Q: The target is a DUF3263 domain-containing protein from Rhodococcus, with this sequence: MDLHEKDMLAFARTWQPYGGNDDQILPEFGISEPTFYQRVLALLARPRTVGLGDEERKALITFCMAKLREYGYPQRDRPGMTRQRAIRHS

The starting binder is an antibody Fv: VH: QVQLVQSGAEVKKPGSSVKVSCKASGYNFFDYFISWVRQAPGQGLEWMGRILPGFGITNYAQKFQGRVTITADKSTSTAYMELSSLRSEDTAVYYCARDNPARPSDFALDYWGQGTTVTVSS VL: QSVLTQPPSASGTPGQRVTISCSGSSSNIGSNYVNWYQQLPGTAPKLLIYDNNKPSRGVPDRFSGSKSGTSASLAISGLQSEDEADYYCAASDGSLDTYVFGGGIKLTVL

Where do they meet?

A: The site spans helical target residues from Q38 to A45 and D54 to R69, plus loops around P47 and P74. Binder residues are marked HC for heavy chain or LC for light chain, numbered sequentially along each; unmarked residues are the target's. All structures and binding effects here are computed predictions, and experiments might show something different.

Q: What happens to binding in the HC F30S design?

A: It likely stays put. Serine in CDR-H1 still touches target P74, suggesting that the ring is dispensable. Elsewhere, LC D97 gains a salt bridge to target R46, while HC L52 loses contact with L41 and M65. The starting sequence remains the working design, the one each substitution is compared against.

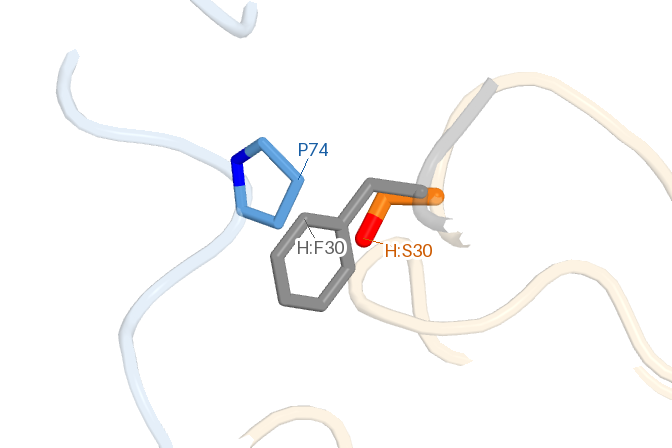
HC F30S beside target P74, with the old binder overlaid on the new pose, the old side chain gray, the new one orange and the target blue. The close-ups each come from a single predicted structure, whose polar contacts are dashed; only those that persist from model to model count as bonds in the text.

Q: Does LC G94N push affinity up or down?

A: Up, by prediction. Glycine in CDR-L3 only grazes the target loop from P47 to T49. Asparagine rests against R48 and hydrogen-bonds to the backbone and side chain of T49, so its amide seems to suit this polar stretch. LC G94N joins the working design.

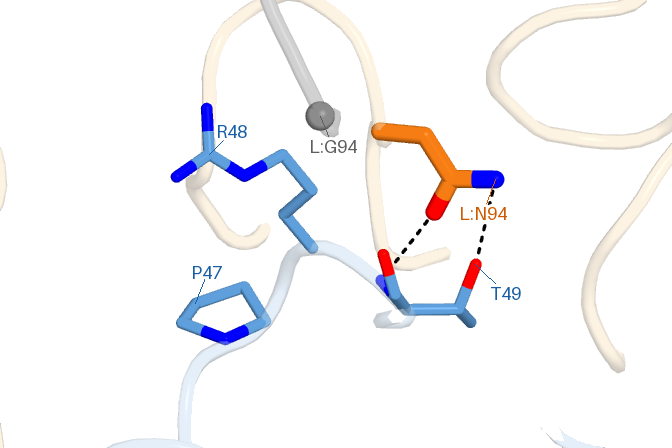
LC G94N with target P47, R48 and T49.

Q: What is the expected effect of LC T98V on binding?

A: Essentially none is expected. Threonine and valine are similar in shape, and either only brushes target P47 from this CDR-L3 position, so the hydroxyl appears to contribute little. The working design keeps threonine.

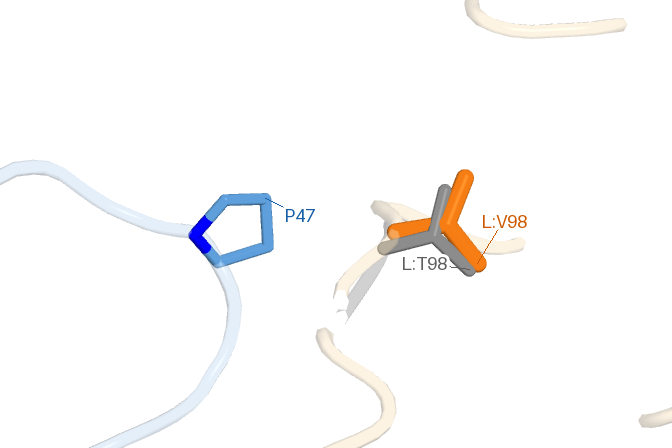
LC T98V near target P47.

Q: Up, down, or flat: binding after HC A102L?

A: Up, as modelled. Alanine in CDR-H3 hardly reaches target K58, whereas leucine lies against both K58 and I61. The longer side chain probably buries more nonpolar surface, since even lysine offers a hydrocarbon stem. HC A102L is carried forward.

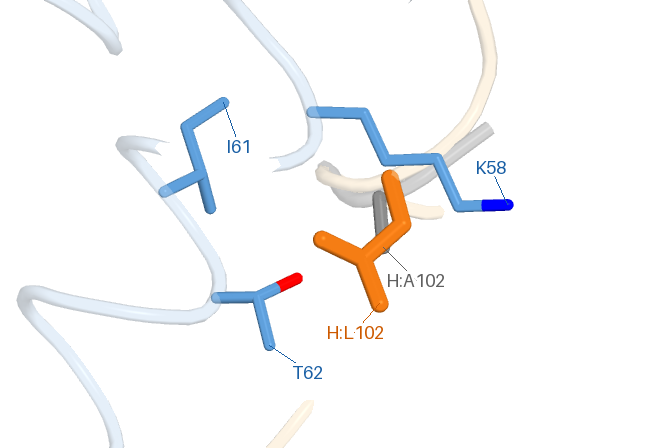
HC A102L with target K58, I61 and T62.

Q: What happens to binding with HC F55L?

A: It likely goes down. Phenylalanine in CDR-H2 nestles among target L41, M65, L68 and Y73, while its backbone hydrogen-bonds to Q38. Leucine loses L41 and that bond, and HC K74 loses its bond to the target Q75 backbone. A broad ring seems to fill this hydrophobic patch better, and phenylalanine stays.

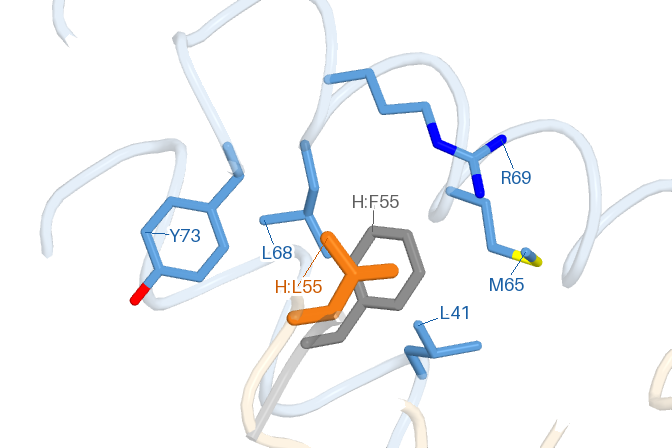
HC F55L with target L41, M65, L68, R69 and Y73.

Q: Which way does HC R50W move affinity?

A: Down, the prediction says. Arginine in CDR-H2 donates a hydrogen bond to the backbone of target A45, whereas tryptophan just leans on that residue. LC N94 also loses its bond to the T49 backbone. The added packing apparently cannot make up for these polar contacts, so arginine is retained.

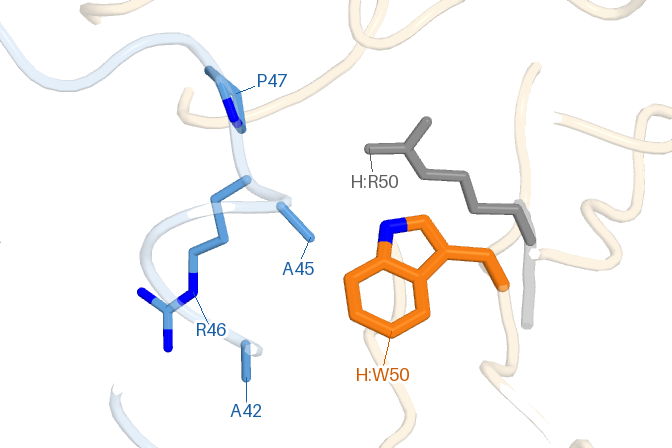
HC R50W with target A42, A45, R46 and P47.

Q: In brief, what should HC G54A do to binding?

A: It is expected to diminish binding greatly. Neither residue has much direct contact with the target, but with alanine, HC F30 leaves target P74 and framework residue HC K74 loses its hold on Q75. CDR-H2 may need glycine's backbone freedom, or lack room for a methyl group. The working design keeps glycine.

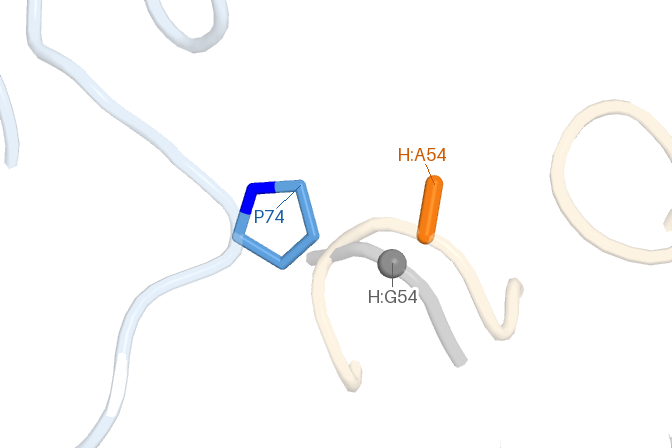
HC G54A near target P74.

Q: Is binding up, down, or flat after LC Y99M?

A: Flat, by prediction. Tyrosine in CDR-L3 touches target P47, while methionine finds no lasting contact. That particular contact looks dispensable, perhaps because other binder residues also meet P47. The substitution is not kept.

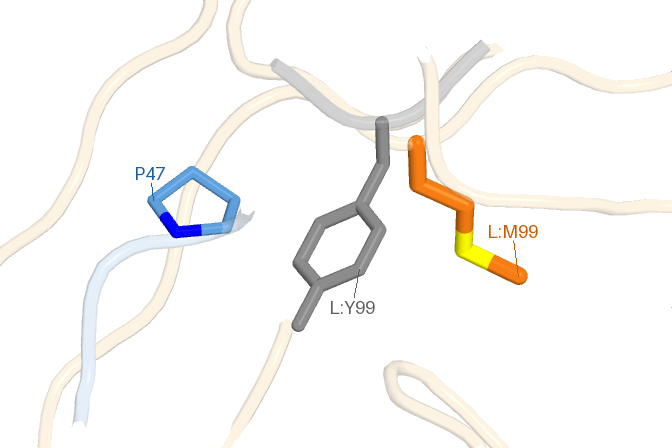
LC Y99M near target P47.

Q: How does binding fare in the HC I57L design?

A: It likely drops sharply. Both isomers sit against target L41 and A42, so the direct contacts do not explain it. Elsewhere, the hydrogen bonds from HC F55 to target Q38 and from HC K74 to Q75 disappear. Isoleucine's branching near the backbone may help position CDR-H2, and it stays.

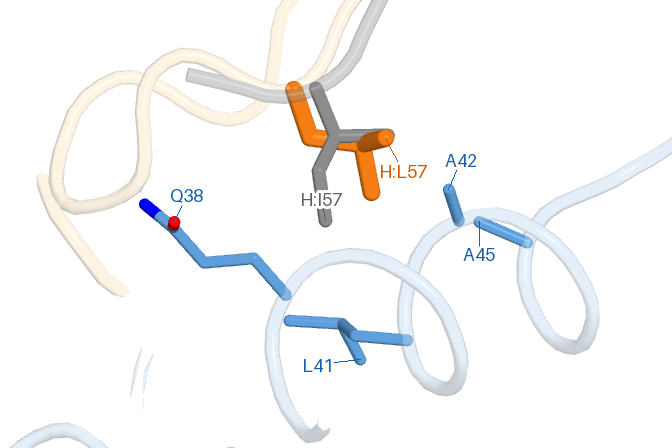
HC I57L with target Q38, L41, A42 and A45.

Q: Does HC F55Y raise or lower affinity?

A: Neither, it seems from the prediction. Tyrosine preserves the contacts with target L41, M65, L68 and Y73, along with the backbone bond to Q38. Set beside the leucine result, this suggests that the aromatic ring is what matters. The working design is unchanged.

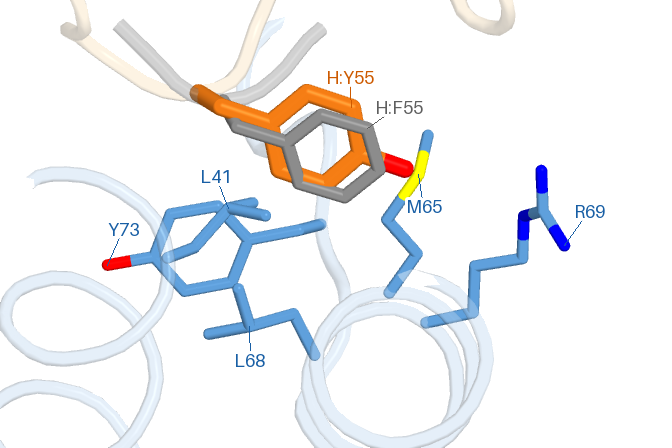
HC F55Y with target L41, M65, L68, R69 and Y73.

Q: What effect is expected from LC S92V?

A: It is expected to enhance binding. In the working design, this CDR-L3 serine only skims target P47, whereas valine settles against it. A small hydrophobic side chain is plausibly a better partner for proline's nonpolar ring than a hydroxyl is. LC S92V is adopted.

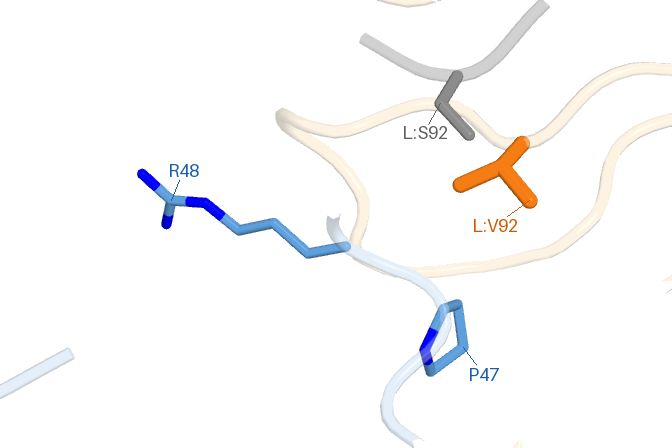
LC S92V with target P47 and R48.

Q: Up, down, or flat for HC G56Y?

A: Flat, as computed. Glycine in CDR-H2 scarcely meets target Q38. Tyrosine bonds to it through the backbone and reaches Y73 and P74, but HC F55 gives up its own contact with P74, so the changes may cancel. Glycine remains.

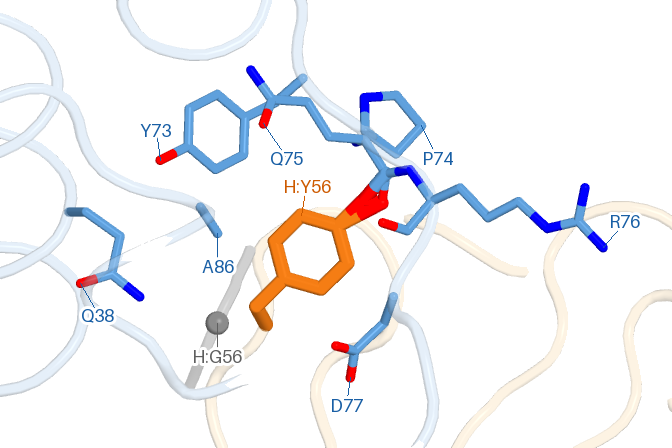
HC G56Y with target residues including Q38, Y73 and P74.

Q: What happens when HC L52Y and HC F107S come together?

A: Binding likely falls a long way. In CDR-H2, leucine only grazes target L41, and tyrosine is similarly marginal against L41 and M65. In CDR-H3, serine loses phenylalanine's contact with P47. The binder shifts, and hydrogen bonds to target Q38 and Q75 are lost. Either substitution or both could be responsible, and neither is kept.

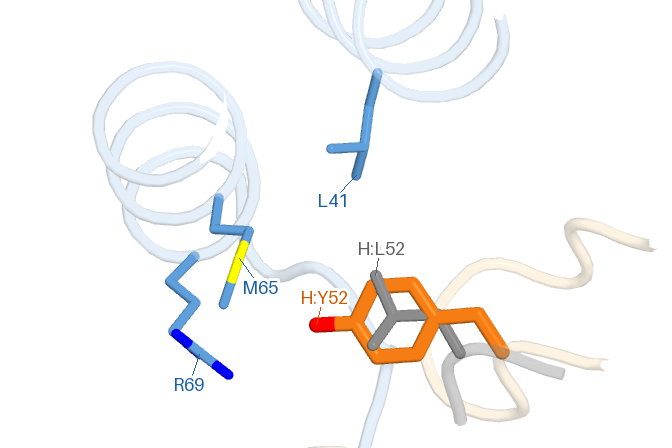
HC L52Y with target L41, M65 and R69.

Q: Do HC P101T and HC L102R together push affinity up or down?

A: Down, in the prediction. Threonine lacks proline's backbone hydrogen bond to target R57. Arginine gives up leucine's contacts with K58 and I61 and brings its positive charge near target R69, and the binder's placement changes. Repulsion, lost packing and a looser CDR-H3 are all plausible, but this pair cannot separate them. The working design stands.

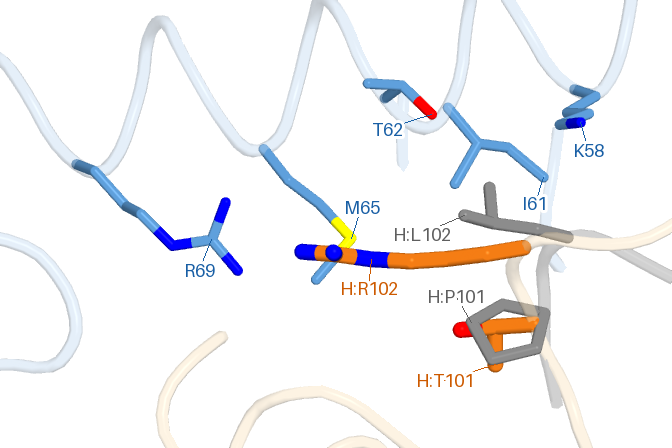
HC P101T and HC L102R with target K58, I61, T62, M65 and R69.

Q: What is the expected effect of HC D99S with LC T98A?

A: The pair is expected to enhance binding, though the contacts say little about why. Neither aspartate nor serine at the CDR-H3 position steadily touches the target, and the CDR-L3 alanine, like threonine, only brushes P47. Nearby LC D97 gains contact with target P47, hinting at an indirect adjustment of the loops. Both enter the working design, with neither credited alone.

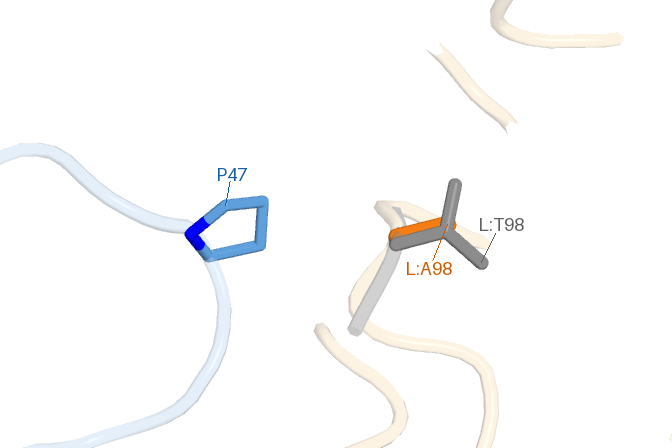
LC T98A near target P47.

Q: Binding after HC I57Y: up, down, or flat?

A: Far down, as modelled. Isoleucine meets target L41 and A42, while tyrosine meets A42 and A45 instead. The backbones of HC F55 and HC G56 also lose their hydrogen bonds to Q38. As with leucine, a different shape here seems to unsettle the neighbouring loop. Isoleucine is retained.

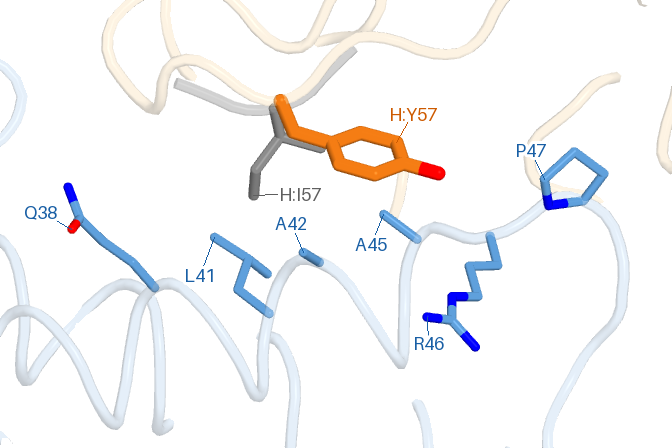
HC I57Y with target residues including Q38, L41, A42 and A45.

Q: Which design is best overall?

A: The one carrying HC D99S, HC A102L, LC S92V, LC G94N and LC T98A. It is predicted to bind far better than the start, with a confidently modelled interface. Its sequence is: VH: QVQLVQSGAEVKKPGSSVKVSCKASGYNFFDYFISWVRQAPGQGLEWMGRILPGFGITNYAQKFQGRVTITADKSTSTAYMELSSLRSEDTAVYYCARSNPLRPSDFALDYWGQGTTVTVSS VL: QSVLTQPPSASGTPGQRVTISCSGSSSNIGSNYVNWYQQLPGTAPKLLIYDNNKPSRGVPDRFSGSKSGTSASLAISGLQSEDEADYYCAAVDNSLDAYVFGGGIKLTVL

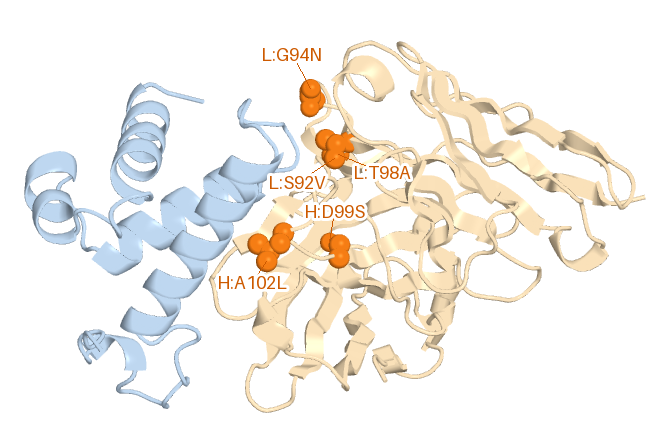
The whole final complex, with the target pale blue, the binder pale orange and side chains that differ from the start as orange spheres.

Q: What does this target want from a binder?

A: In CDR-H2, the predictions favor an aromatic ring at HC 55 for the hydrophobic patch of target L41, M65, L68 and Y73, flanked by glycine at HC 54 and isoleucine at HC 57. Arginine at HC 50 supplies a hydrogen bond to the A45 backbone.

They also favor nonpolar side chains that reach the target: leucine at HC 102 against K58 and I61, and valine at LC 92 against P47. Asparagine at LC 94 suits the polar loop around R48, although its bonds to T49 do not persist in the final model. Salt bridges from HC D31, HC K74 and HC D106 to target R69, D77 and R57, respectively, appear in that model but are untested by substitution. Serine at HC 99 and alanine at LC 98 are favored as a pair.

HC 30, HC 56 and LC 99 tolerate the changes tried. The predictions argue against enlarging HC G54, reshaping HC I57, dropping the ring at HC 55 or putting tryptophan at HC 50. They also disfavor pairing HC L52Y with HC F107S, or HC P101T with HC L102R.